# Design review: a minibinder for a MarR family regulator

The target is a DNA-binding MarR family transcriptional regulator from Bacillota.

Target sequence: MDDIHNSIGYLLNISARLIKRNLDLKLIEFDITTSQWAILKLLSVELTLTQAQIAEKLNSDRATCGSVIDRLTNKKLVLKRMNTADRRAFDISLSQKGIDIVESLTKLASETNKQALQGISECDIETLYKVLHQIANNLEDKTWIGK

Starting binder sequence: SKTWSELLALFQIFDLMEDAAMNASSPAERLRLLEAEDRNWPIITRYFADWLQGKITADEFAAKMKELLAPDVYAKALPIIKKDGEEQARKRAQ

Computed backbone of the complex, before any changes:
Amino acid sequence: MDDIHNSIGYLLNISARLIKRNLDLKLIEFDITTSQWAILKLLSVELTLTQAQIAEKLNSDRATCGSVIDRLTNKKLVLKRMNTADRRAFDISLSQKGIDIVESLTKLASETNKQALQGISECDIETLYKVLHQIANNLEDKTWIGK
Amino acid sequence: SKTWSELLALFQIFDLMEDAAMNASSPAERLRLLEAEDRNWPIITRYFADWLQGKITADEFAAKMKELLAPDVYAKALPIIKKDGEEQARKRAQ
Repeated sequence: MDDIHNSIGYLLNISARLIKRNLDLKLIEFDITTSQWAILKLLSVELTLTQAQIAEKLNSDRATCGSVIDRLTNKKLVLKRMNTADRRAFDISLSQKGIDIVESLTKLASETNKQALQGISECDIETLYKVLHQIANNLEDKTWIGK
Repeated sequence: SKTWSELLALFQIFDLMEDAAMNASSPAERLRLLEAEDRNWPIITRYFADWLQGKITADEFAAKMKELLAPDVYAKALPIIKKDGEEQARKRAQ
């Protein structure tokens, strides 16, 4: 029996892709991409960020991040406002429409996570989180800290 | 690290399928492409595993990918398959 299906690299990669695809299928009816959702979710937690801060927190190219923010602005899901401390910067925040959509999409994301974990005991889920955090720490991935 | 490099071609094929869905011209086409991904990823993985084990050739794997992938996705995948096949052949000869 070849053990591609039991390699840690395969298991982690395919699990992440399957969870993402399941959520993508649900997001279609809201006309929201996963990239757009990531920004909306970040803003729901951080409330107000500059475009540069969003790109940094999402580990994203600034031009790509700017394009996604512009699309969200055109959909009236986010607002751009001049930063009161630095008039050359714009603060990005959720509009009221954006807040309402995040509430709906958070429910869909929770349903996706529930599907992914179906049939797994609470004890095993706790162990899974501890193991995934340890793997990230062993590989020096600072993006997991504080999440 | 050898395990990750052996899977690189598989993950690149998945990336190509996902890119096609992300660049779809409509929500309906995006749905169609995502559903095709959902059906095909286990089949692709099974044939890829057979290829790594030497049970099928690179040409046989490519022929199956031609059946499963959209033509434009297959066109991008084919050079990846050929390059990985050459690397696997070199490793077996050592």

All structures and effects on binding described here are computed, not measured.

## Charged contacts with target Asp24, Arg21 and Arg17

The starting binder is the initial baseline. The first mutant, p.Arg30Val/p.Asp38Asn, changes its second helix, where Arg30 forms a salt bridge with target Asp24 and touches target Ile28, and Asp38 pairs with target Arg21. The mutations leave the predicted hold on the target about as it was. Both salt bridges go, but Val30 still touches Ile28, Asn38 hydrogen-bonds to Arg21, and binder Trp41 gains contact with that arginine. The bridges may be worth little, or the new contacts may compensate.

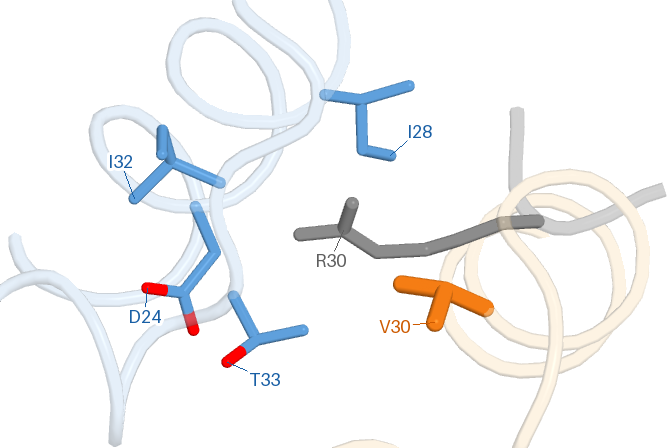
The p.Arg30Val site near target Asp24 and Ile28, with the old side chain in gray, the new one in orange and target residues in blue. Each close-up shows one of several predicted models, with close polar atoms joined by dashes; the text counts only contacts that most of the models share.

In the binder's first helix, p.Asp15Pro replaces an aspartate paired with target Arg17. This mutation is predicted to impair binding severely, and the complex cannot be modelled reliably. Proline removes the charge and lacks the backbone NH that a helix uses for hydrogen bonding, so either loss could be responsible.

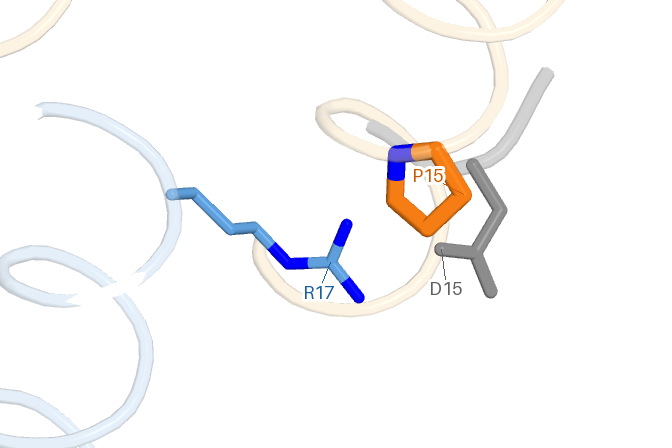
The p.Asp15Pro site and target Arg17.

## The surface from target Tyr10 to Arg17

The mutation p.Thr45Met alters a second-helix residue lying against target His5 and Tyr10. In terms of predicted binding, it is a large step backward from the baseline. No dependable binding arrangement emerges, but the longer methionine may not fit where the compact threonine sits.

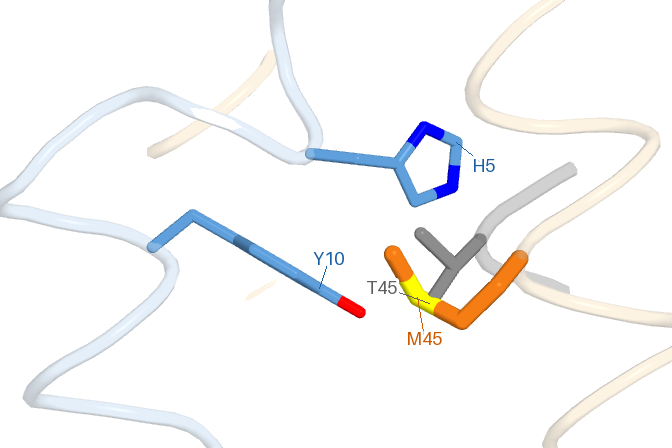
The p.Thr45Met mutant laid onto the baseline pose, beside target His5 and Tyr10.

With p.Leu10Phe, a first-helix leucine that touches target Tyr10 becomes aromatic. Following this mutation, the binder is expected to bind far more weakly. Its placement is uncertain, and one possible cause is that the broad, rigid ring crowds the tyrosine.

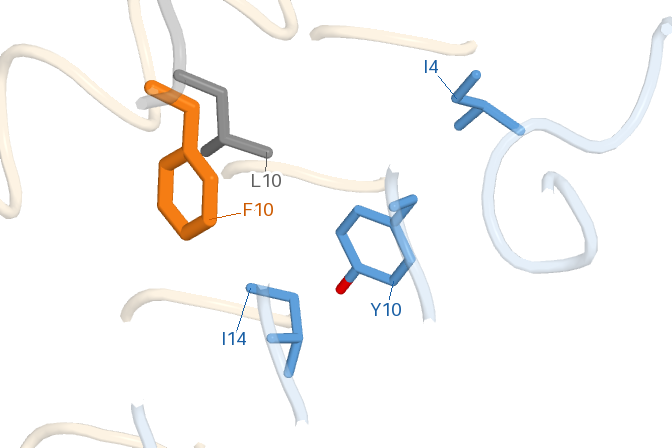
The p.Leu10Phe site among target Ile4, Tyr10 and Ile14.

One turn along, p.Phe14Arg replaces a ring resting against target Arg17. It leaves the predicted hold much looser than the baseline's, with no trustworthy model of the complex. An aromatic face can lie favorably along an arginine, whereas a second positive charge probably repels it.

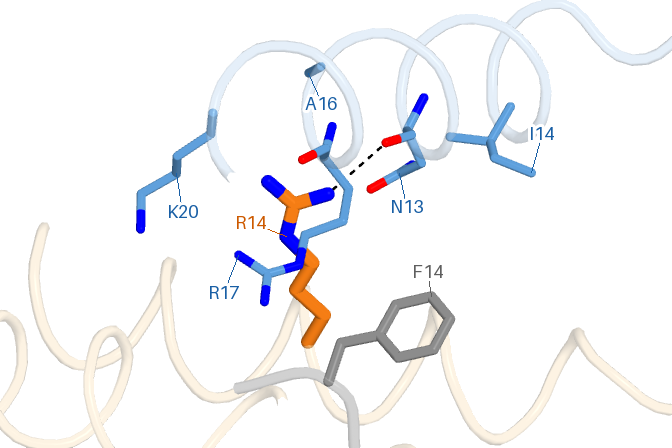
The p.Phe14Arg site with target Asn13, Ile14, Arg17 and Lys20.

## The patch around target Leu25 and Ile28

The mutation p.Leu34Ile reshapes a second-helix side chain that contacts target Arg21, Asp24, Leu25 and Ile28. It hardly moves predicted binding. Ile34 keeps only the Arg21 and Leu25 contacts, suggesting that a hydrophobic residue need not cover the whole patch.

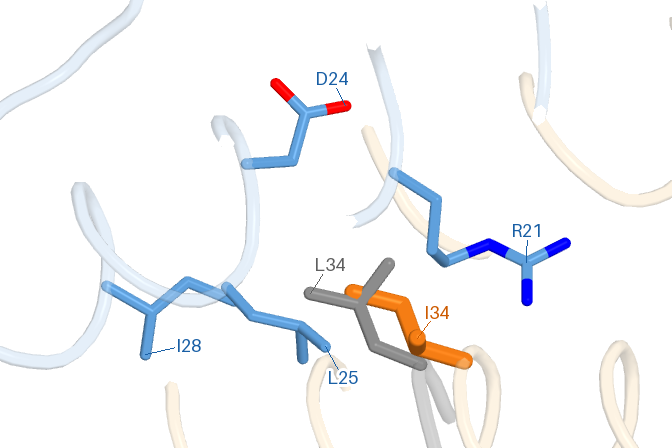
The p.Leu34Ile site facing target Arg21, Asp24, Leu25 and Ile28.

Nearby, p.Leu31Val shortens a binder residue that meets target Ile28. For computed binding, this is neither a clear gain nor a clear loss. Valine still reaches Ile28, which probably explains the tolerance.

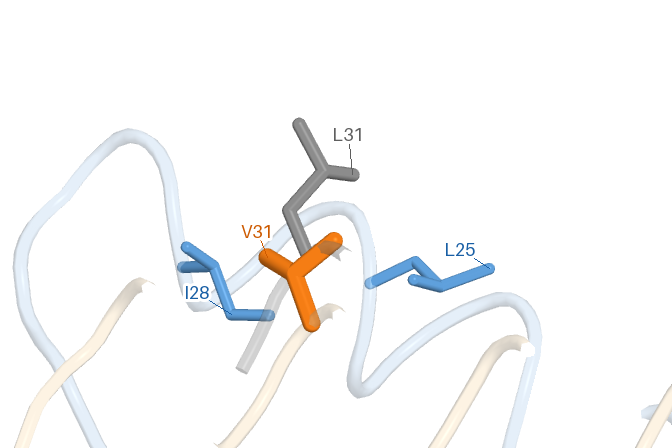
The p.Leu31Val site beside target Leu25 and Ile28.

## The target's N-terminal loop and adjoining helix

The mutant p.Leu7Ala/p.Asp15Trp changes two first-helix residues: Leu7, which nestles against target Ile4, Gly9 and Tyr10, and Asp15, a partner of target Arg17. Following these mutations, the binder is predicted to bind far more weakly and cannot be placed with confidence. Alanine may leave a cavity, while tryptophan trades a charge for bulk, but the two effects cannot be separated.

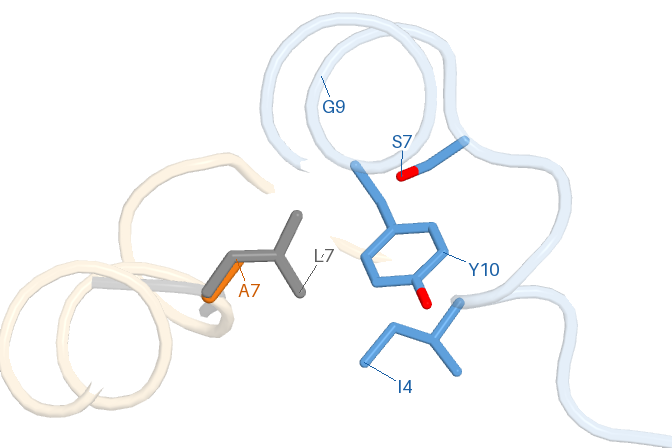
The p.Leu7Ala site, with the mutant laid onto the baseline pose, near target Ile4, Ser7, Gly9 and Tyr10.

The single mutation p.Leu7Ile replaces the same leucine, next to target Ile4, Gly9 and Tyr10, with its isomer. It leaves the modelled hold much looser, and there is no reliable structure to inspect. Since size and hydrophobicity barely change, shape is the likely cause: branching next to the backbone may fit this site or the helix poorly.

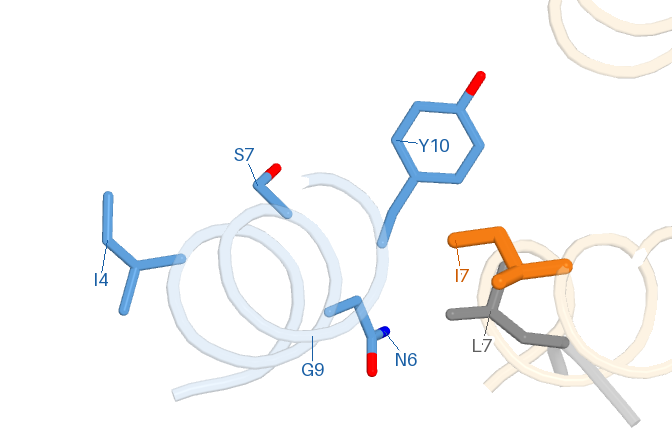
The p.Leu7Ile site with target Ile4, Gly9 and Tyr10.

The baseline is still the starting binder when p.Lys2Tyr replaces a lysine in its N-terminal loop that has no persistent target contact. The mutation improves predicted binding and is carried forward. Tyr2 lies along target Asp2, Asp3 and Ile4, hydrogen-bonds to the backbone of that Asp2, and makes a backbone hydrogen bond to target Ser7. Binder Ser1 also gains contact with Ser7. The tyrosine appears to fasten the two loops together and extend the interface.

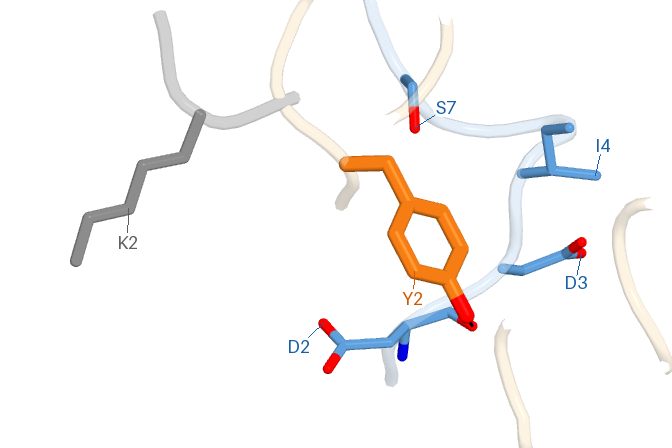
The p.Lys2Tyr site, with the old binder laid onto the new pose, beside target Asp2, Asp3, Ile4 and Ser7.

## Target Arg17, Arg21 and the Thr34 region

In this baseline, binder Phe14 touches target Ile14 and Arg17, and p.Phe14Glu makes it acidic. In terms of predicted binding, the mutation is a large step backward, yielding no credible bound arrangement. Glutamate could in principle pair with Arg17, yet both charges fare badly at this position. Loss of the ring's nonpolar packing is therefore a likelier shared explanation than repulsion.

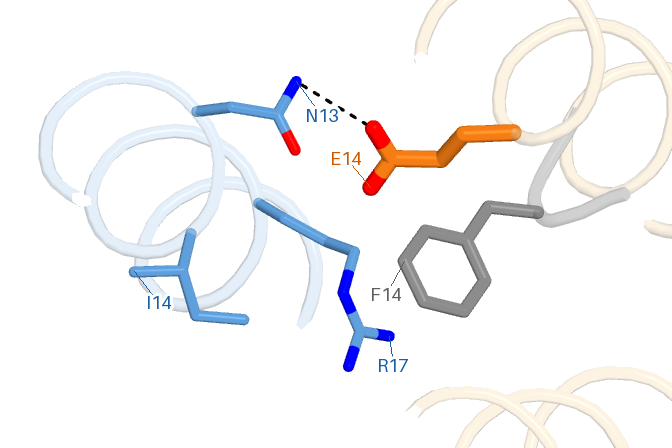
The p.Phe14Glu site with target Asn13, Ile14 and Arg17.

The mutant p.Glu37Asn/p.Asp38Gly removes two second-helix acids, each salt-bridged to target Arg21. Following these mutations, the binder is expected to bind far more strongly, and both join the baseline. Asn37 and Gly38 only graze Arg21, which now makes a backbone hydrogen bond with binder Leu34 and lies against binder Trp41. The bridge between binder Arg30 and target Asp24 is lost.

Smaller, neutral residues may let Arg21 settle closer to the helix. Exposed salt bridges often contribute little, because their charges must shed water to pair. Neither mutation is tested alone, so the credit belongs to both together.

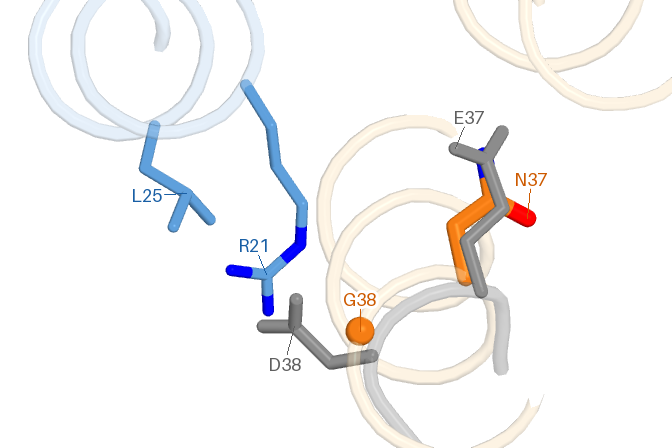
The p.Glu37Asn/p.Asp38Gly sites near target Arg21 and Leu25.

On the first helix, p.Met22Glu replaces a methionine that touches target Thr33. It leaves the predicted hold tighter and is kept. Glu22 contacts target Thr34, hydrogen-bonding to it and to the backbone of both Thr34 and Ser35. These residues begin a target helix, where free backbone NH groups typically suit a carboxylate. That benefit seems to outweigh the like charge of nearby target Asp24.

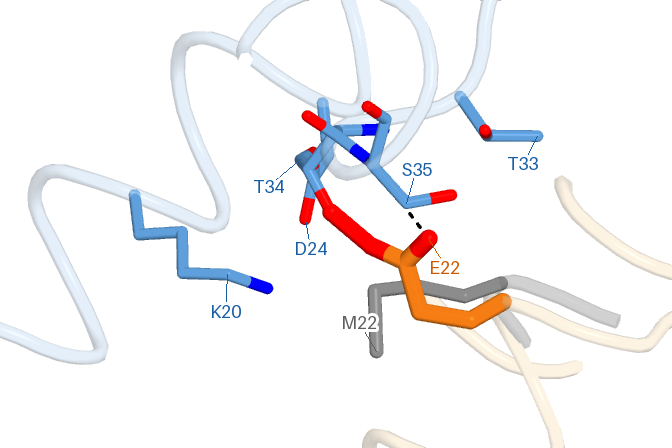
The p.Met22Glu site with target Asp24, Thr33, Thr34 and Ser35.

The mutation p.Trp41Glu replaces a second-helix ring spanning target Ile14, Arg17, Leu18 and Arg21. It does not appreciably move predicted binding, so the baseline keeps tryptophan. Glu41 forms a salt bridge with Arg21, binder Leu34 trades its backbone hydrogen bond to that arginine for packing, and binder Thr45 loses a hydrogen bond to target Tyr10. The new charge pair may offset these losses and that of the ring.

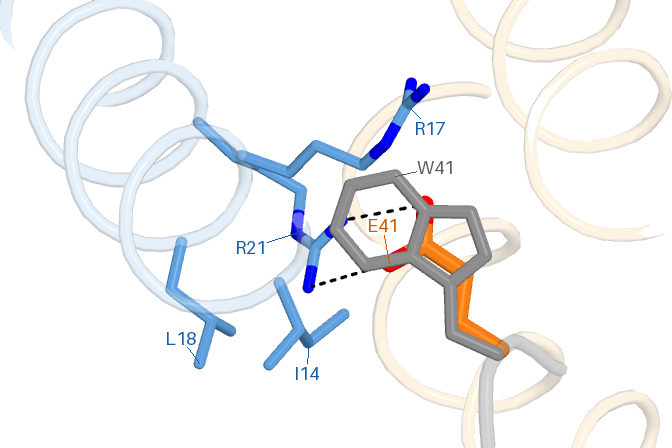
The p.Trp41Glu site facing target Ile14, Arg17, Leu18 and Arg21.

## Around target Ser7

The mutant p.Ser1Asn/p.Leu7Met changes binder Ser1, which makes a backbone hydrogen bond to target Asp2 and touches target Ser7, and binder Leu7, which now contacts target Ile4 and Tyr10. For computed binding, the pair is neither a gain nor a loss, and it is not kept. Asn1 hydrogen-bonds to Ser7, and Met7 reaches target Ile4, Ser7, Gly9 and Tyr10. Binder Trp4, Thr45 and Phe48 gain contacts with target Asn13, His5 and Ile4, respectively, though why these bring no benefit is unclear. Flexible, unbranched methionine may adapt where isoleucine cannot.

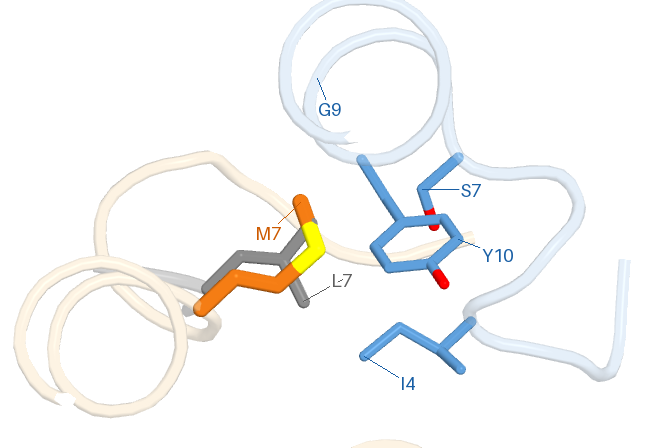
The p.Leu7Met site with target Ile4, Ser7, Gly9 and Tyr10.

## The whole interface

The best design is p.Lys2Tyr/p.Met22Glu/p.Glu37Asn/p.Asp38Gly. It is predicted to bind far better than the starting binder, and its interface is modelled with confidence.

Final binder sequence: SYTWSELLALFQIFDLMEDAAENASSPAERLRLLEANGRNWPIITRYFADWLQGKITADEFAAKMKELLAPDVYAKALPIIKKDGEEQARKRAQ

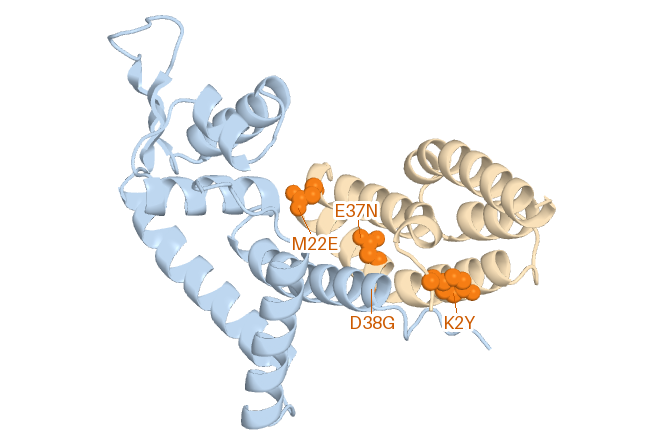
The final complex, with the target in pale blue, the binder in pale orange and side chains that differ from the start as orange spheres.

The predictions favor a closely fitted, largely nonpolar center. Binder Leu7, Leu10 and the compact Thr45 surround target Tyr10, while Phe14 covers target Ile14 and Arg17. Binder Asp15 and Glu18 also pair with Arg17, although no mutant cleanly isolates the value of their charges.

Toward the edges, the predictions favor tyrosine at binder position 2 against the target's N-terminal loop, and glutamate at 22 to accept hydrogen bonds from target Thr34 and Ser35. Opposite target Arg21, they prefer the small, neutral combination of Asn37 and Gly38 to two acids. The binder tolerates valine at 31, isoleucine at 34, glutamate at 41 and, alongside Asn1, methionine at 7.

The changes to avoid in the binder, on these predictions, are isoleucine at 7, phenylalanine at 10, either charge at 14, proline at 15, methionine at 45, and Ala7 combined with Trp15. Around target Tyr10, side-chain shape appears to matter enough that even a conservative swap can be costly.